# Mutating a minibinder against the toxin RelE

The target is the addiction module toxin RelE from Bacillales.

Target sequence: MKTLEDLQALVLEKYNVDLRFVEDVKQDIKAINKGHRQTVLLEILKRAKQGPLFKPDGVAESLHGDLHGFARIKSKSLNIRVIYRPVEGRPIRMEVIAIGPRDRKKAYRMAAERLQKFFMEMD

Starting binder sequence: MKKKVKKLFIQKHKDKFTFAIVYKDNSLVIRIASKNDEKEIREILKEANATPELEEEIFKFLKSSDKQRASYPEKQFQ

Here is the predicted structure of the unmutated complex.
Amino acid sequence: MKTLEDLQALVLEKYNVDLRFVEDVKQDIKAINKGHRQTVLLEILKRAKQGPLFKPDGVAESLHGDLHGFARIKSKSLNIRVIYRPVEGRPIRMEVIAIGPRDRKKAYRMAAERLQKFFMEMD
Amino acid sequence: MKKKVKKLFIQKHKDKFTFAIVYKDNSLVIRIASKNDEKEIREILKEANATPELEEEIFKFLKSSDKQRASYPEKQFQ
Repeated sequence: MKTLEDLQALVLEKYNVDLRFVEDVKQDIKAINKGHRQTVLLEILKRAKQGPLFKPDGVAESLHGDLHGFARIKSKSLNIRVIYRPVEGRPIRMEVIAIGPRDRKKAYRMAAERLQKFFMEMD
Repeated sequence: MKKKVKKLFIQKHKDKFTFAIVYKDNSLVIRIASKNDEKEIREILKEANATPELEEEIFKFLKSSDKQRASYPEKQFQ
């Protein structure tokens, strides 16, 4: 599994999860060292397997403030966070808005700055 | 003079509703209301320039249990 498209196909087939990315996330991936990109994709895959919805239906917890209703995936080995919105349905949707450094302010700021574009792209 | 609304997005999460108001100048306003606070919800919809007819449609969505998000295009606003 090497690309975002490979990951999308896999989680849809195996877990009935419609994984989507706002366009800016393509550049977020490119900003990650090549040797670490697959690990980030595997963290997203793991969340899709575990249950991307908020507790108790899945494992996620909501962020606060303007990102209320968004969740994060923490990579403990890479100092990276993935911010996404889980949406109930058949399939369940995982809508990724940002992938950025573990510094909560930076990844959070990236996501917050993208909210207008995110809503226009996803809804 | 009120800004013109380009689109309204609403999502449900637990006991709260999030309203994202996108104006024609592409500015964004986020408002969050408790689901039981109808007065606050109506104030937010007034801020988004919703007509009484649209407000009724939105409350029907808010009370439904099978949809977690909705959007309302520019043509539904004045």

All structures and binding effects here are computed predictions, and experiments might show something different.

## Round 1: R69E

The R69E variant is predicted to perform worse than the starting binder, which remains the working design. Binder R69, on strand 4, forms salt bridges with target E95 and D123, despite lying near target R85 and R93. With glutamate, the binder has no reliable placement, perhaps because both bridges give way to repulsion.

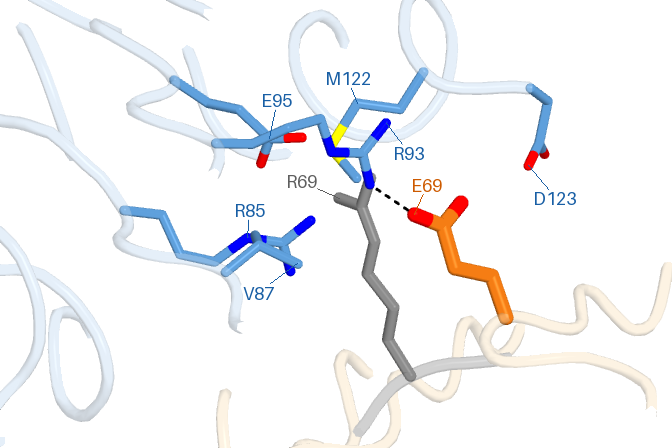
R69E beside target R85, R93, E95 and D123, with the old side chain gray, the new one orange and target residues blue. Here and below, any dashes link polar atoms that lie close in one sampled model; the text goes by what most predictions agree on, which may be fewer bonds.

## Round 2: K7M

K7M leaves predicted binding about where it was and is not kept. Binder K7, on strand 1, only grazes target M120 and D123. Methionine settles against M120, but this nonpolar contact apparently adds little.

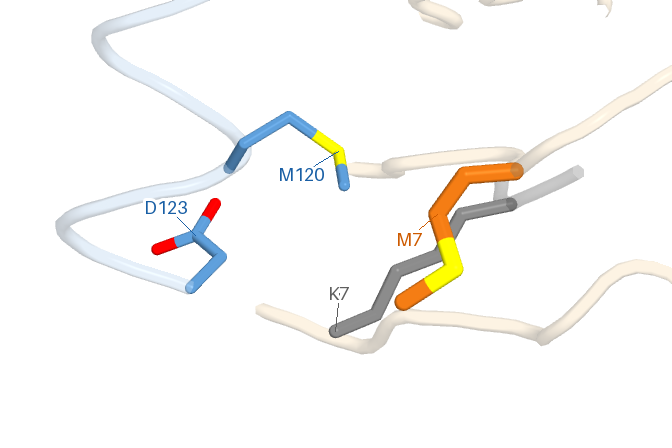
K7M with target M120 and D123.

## Round 3: K14M/L28K

The computed result for K14M/L28K is a loss, and the pair is dropped. Binder K14, in a loop, merely brushes target K55, whereas L28 on strand 3 rests against the target helix at L115 and Q116. The variant's binding position is uncertain. A charge at the packed position 28 is the likelier cause, although the mutations are not separated.

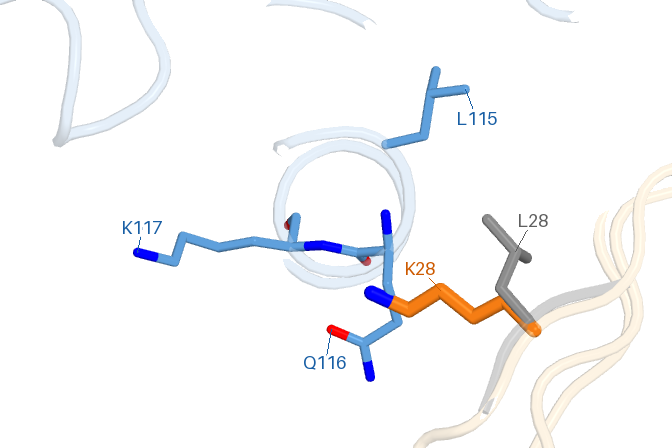
L28K, overlaid on the earlier design's pose, with target L115, Q116 and K117.

## Round 4: F9K

The F9K variant is expected to bind less well than the working design and is set aside. Binder F9, on strand 1, lies against target F119, M120 and D123. Lysine yields no dependable complex, probably because a flexible, charged chain is a poor substitute for a ring on this largely nonpolar patch.

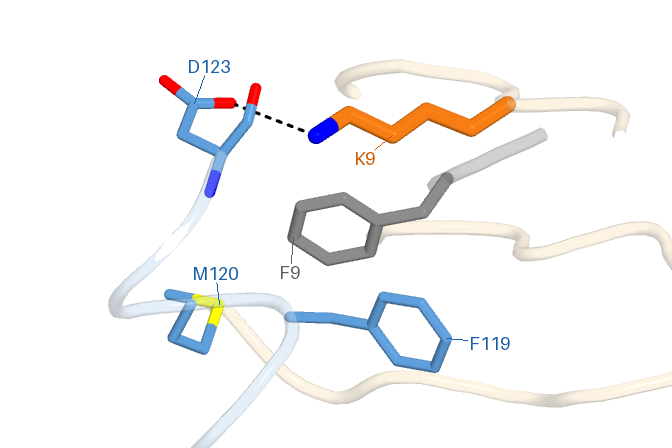
F9K with target F119, M120 and D123.

## Round 5: H13K

H13K pushes predicted binding downward, so histidine stays. Binder H13, on strand 1, meets the rings of target F54 and H68. The lysine variant cannot be placed with confidence, which suggests that a flat ring suits these neighbors better.

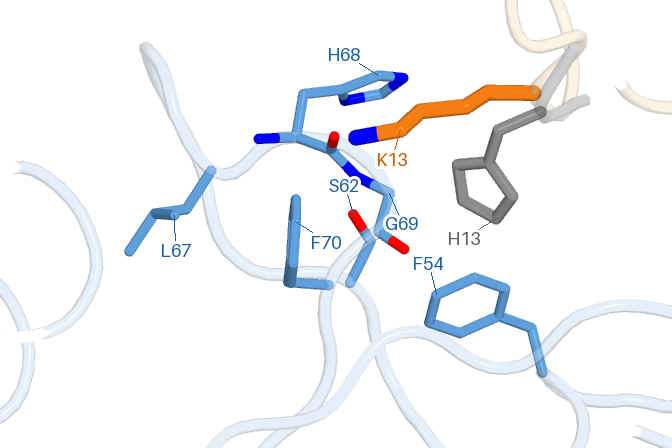
H13K, overlaid on the earlier design's pose, with target residues including F54, H68 and G69.

## Round 6: N26G/Q68G

The prediction for N26G/Q68G is essentially no change, and the working design stands. Binder N26, on strand 3, hydrogen-bonds to target Q116, while binder loop residue Q68 leans on target E88. G26 hardly reaches Q116, and G68 has no lasting partner. Together, the two side chains seem dispensable at this stage.

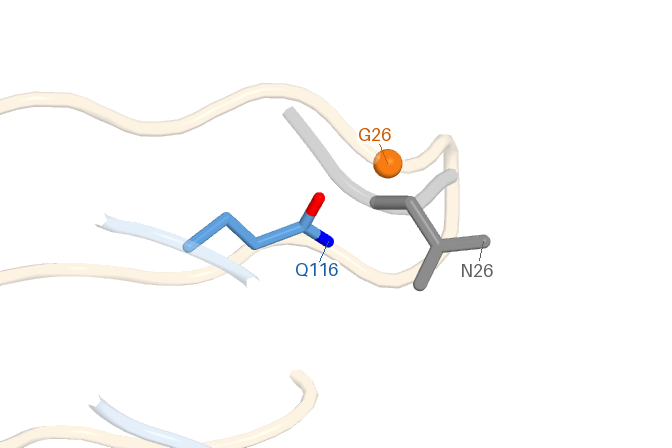
N26G with target Q116.

## Round 7: F9Y

The F9Y variant is predicted to outperform the working design and replaces it. Tyrosine adds a hydroxyl while keeping the ring against target F119, M120 and D123.

The contact changes lie elsewhere. Binder K7 gains a salt bridge to target D123, binder I30 reaches target F119, and the hydrogen bond from binder N26 to target Q116 becomes a backbone one. Binder H13 and R69 lose their packing against target F54 and V87, respectively. The benefit may therefore come from a resettling of the interface.

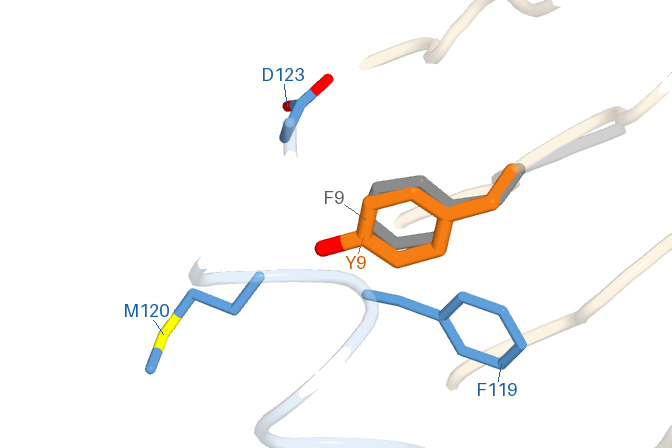
F9Y with target F119, M120 and D123.

## Round 8: R69K

R69K drives predicted binding sharply down and is discarded. Binder R69 now pairs with target E95 and hydrogen-bonds to the backbone of target M122. Lysine preserves the charge, yet no convincing complex emerges. Since glutamate also loses, the position probably depends on arginine's reach and its broad, hydrogen-bonding guanidinium group.

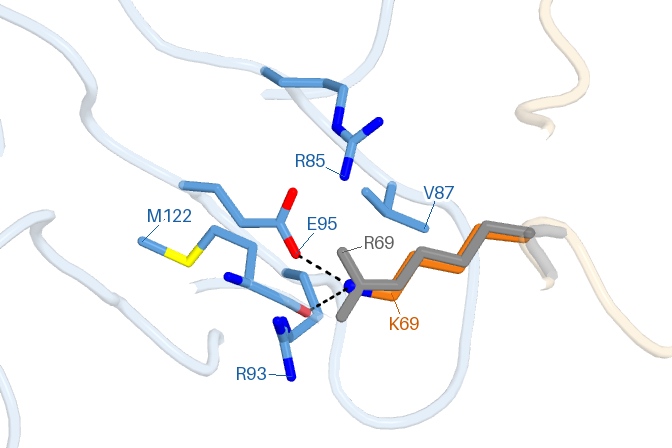
R69K with target R85, V87, R93, E95 and M122.

## Round 9: L28I/Q68N

The computed result for L28I/Q68N is a large loss, and neither mutation is kept. Binder L28 sits against target L115 and F119, and binder Q68 against target E88, while the variant has no trustworthy placement. Isoleucine branches nearer the backbone and asparagine shortens the side chain, so either could spoil the fit despite conserving the chemistry.

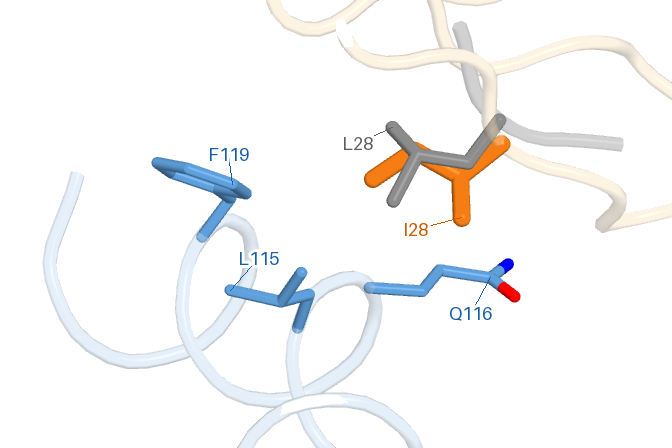
L28I with target L115, Q116 and F119.

## Round 10: Q11F

The Q11F variant is predicted to perform far better and becomes the working design, with Y9 retained. Binder Q11, on strand 1, both touches and hydrogen-bonds to target R85. Phenylalanine gives up the bond but packs against R85 and target F119, and binder H13 regains target F54. An aromatic face can lie favorably along an arginine, which plausibly outweighs the lost hydrogen bond.

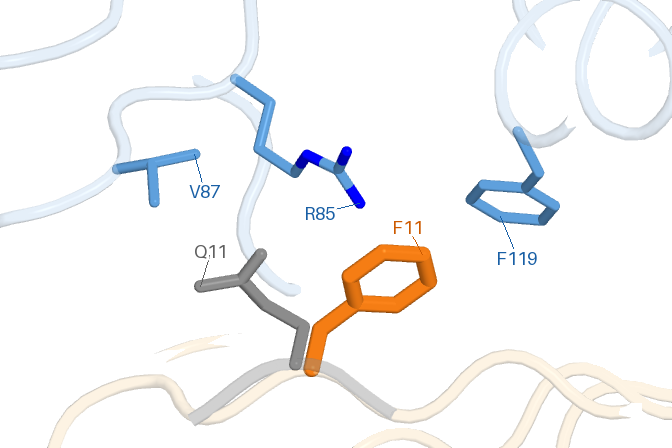
Q11F with target R85, V87 and F119.

## Round 11: F11R/I30K

F11R/I30K sends predicted binding steeply downward and is dropped. Binder F11 contacts target R85 and F119, and binder I30, on strand 3, contacts target D66 and F119. The variant finds no well-defined position. Arginine may repel R85, and both mutations put charge beside the nonpolar F119, but their shares of the loss are unknown.

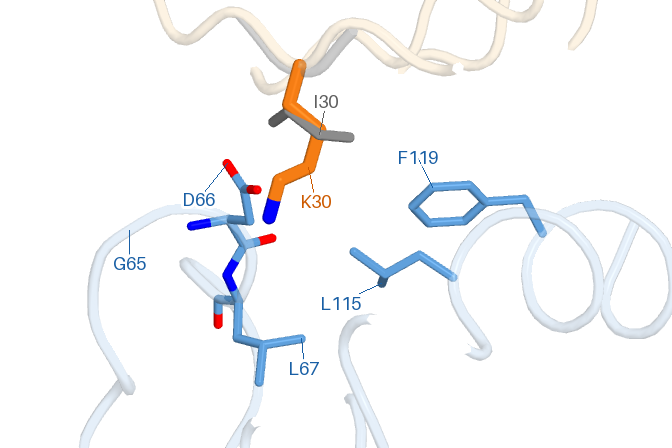
I30K, overlaid on the earlier design's pose, with target residues including D66, L115 and F119.

## Round 12: Y9F/I32L

The prediction for Y9F/I32L is a gain, and both mutations enter the working design. Binder F9 adds target M120 to the F119 and D123 contacts that tyrosine holds in this background. On strand 3, binder L32 meets target H68, as isoleucine does.

Elsewhere, binder K7 picks up target M120, binder Q68 bonds to the backbone of target E88, and binder N26 recovers its original bond to target Q116. Binder F11 and I30 both release target F119. Neither mutation can be credited alone.

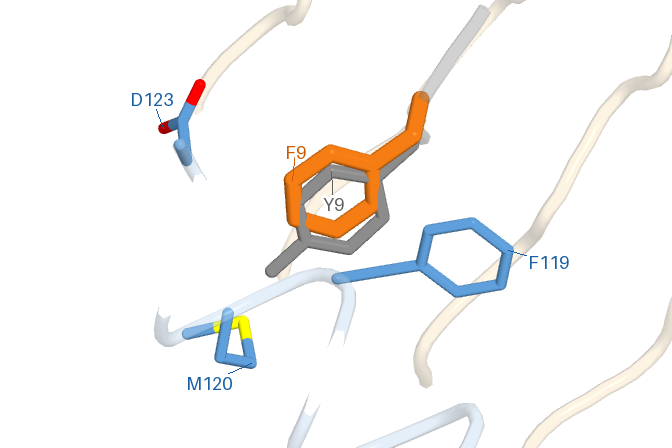
Y9F with target F119, M120 and D123.

## Round 13: F11Q

The F11Q variant is expected to perform far worse than the working design, so phenylalanine stays. Binder F11 now covers target R85 and V87. Glutamine restores the hydrogen bond to R85 but misses V87. Binder H13 also loses target F54 and G69, and binder Q68 loses V87. This reversal supports round 10: the ring appears to help seat other residues too.

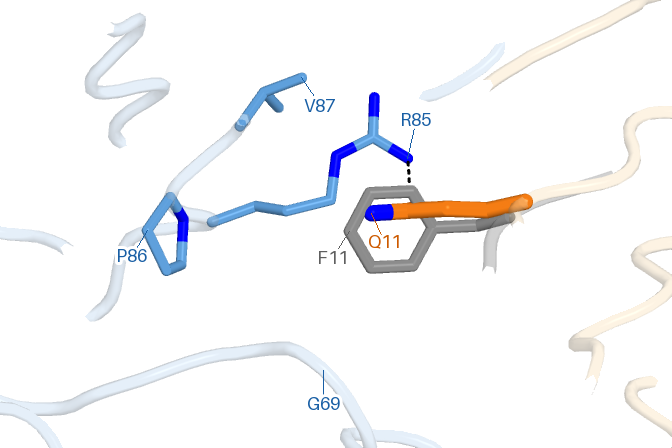
F11Q with target G69, R85, P86 and V87.

## Round 14: F11W

F11W lowers predicted binding greatly and is not kept. Tryptophan leaves target R85 and V87, instead touching target F119 and hydrogen-bonding to the backbone of target H68. Binder Q68 loses V87 as well. Being aromatic is apparently not enough, and the larger ring may not fit where phenylalanine sits.

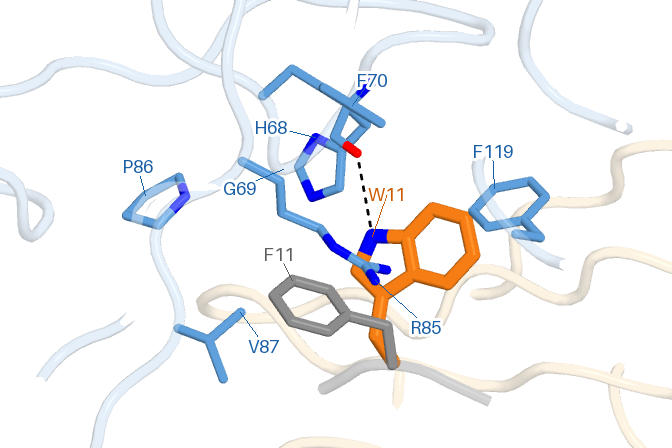
F11W with target residues including H68, R85, V87 and F119.

## Round 15: Q68L

The computed result for Q68L is a large loss, so glutamine remains. Binder Q68 lies against target V87 and E88 and hydrogen-bonds to the E88 backbone. Leucine, lacking an amide, keeps only the E88 packing. Binder K7 also loses its bridge to target D123, although binder F11 regains target F119. Q68 lacks this hydrogen bond in round 6, which may explain why glycine is tolerated there.

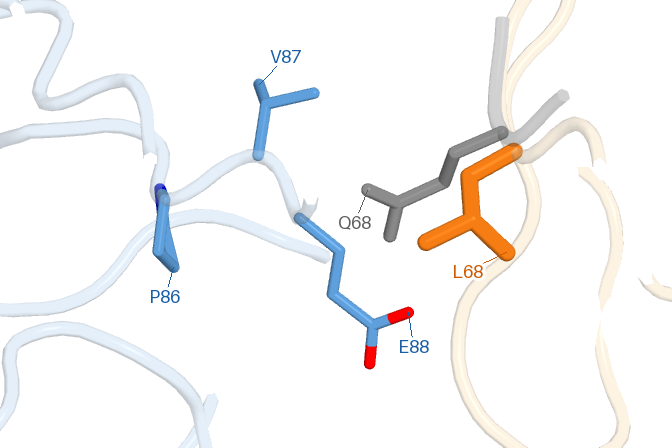
Q68L with target P86, V87 and E88.

## Round 16: K7M

The K7M variant is predicted to perform far worse than the working design and is set aside. Binder K7 now rests on target M120 and forms a salt bridge with target D123, whereas methionine only skims M120. Binder S71 loses its hydrogen bond to D123, and binder L28 loses target F119. New contacts from binder I30 to F119 and binder R69 to D123 evidently do not compensate. The same mutation is neutral in round 2, probably because K7 has no bridge to lose there.

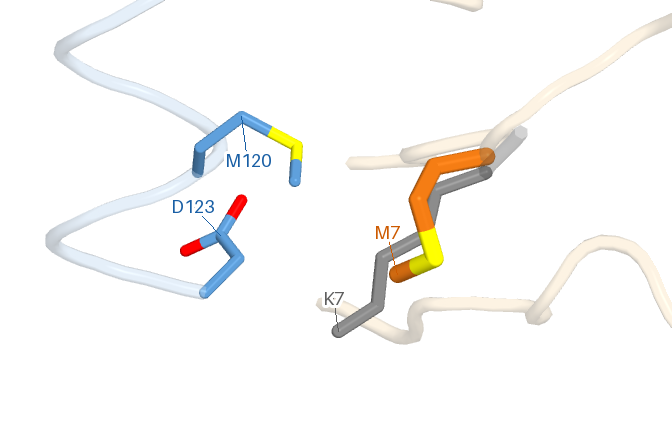
K7M with target M120 and D123.

## The resulting design

The best design comes from round 12 and is predicted to bind far better than the start. Because position 9 returns to phenylalanine, its net mutations are Q11F/I32L.

Final binder sequence: MKKKVKKLFIFKHKDKFTFAIVYKDNSLVIRLASKNDEKEIREILKEANATPELEEEIFKFLKSSDKQRASYPEKQFQ

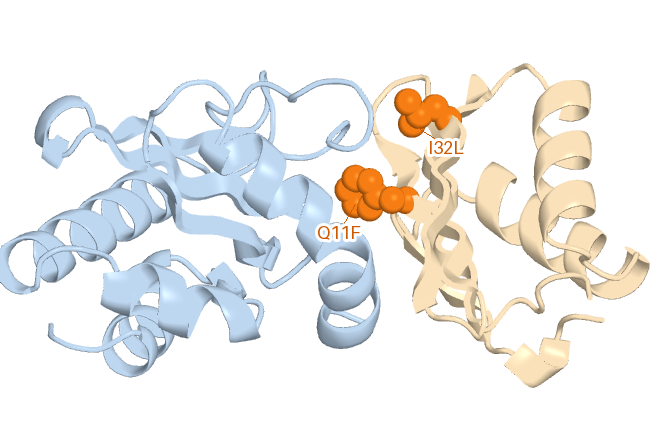
The final complex, with the target pale blue, the binder pale orange and the side chains changed by Q11F/I32L as orange spheres.

## What RelE wants from a binder

The predictions favor a row of rings on binder strand 1: phenylalanine or tyrosine at 9 against target F119, phenylalanine at 11 against target R85 and V87, and histidine at 13 beside target F54 and H68. On strand 3 they favor nonpolar L28, I30 and L32, although that evidence comes only from paired mutations.

Around this core, they favor binder R69 paired with target E95 and, in the improved interface, binder K7 bridging to target D123 and binder Q68 bonding to the target E88 backbone.

They disfavor lysine in place of the rings at 9 and 13, glutamine or tryptophan at 11, lysine or glutamate at 69, and nonpolar replacements at 7 and 68 once those residues have polar bonds to lose.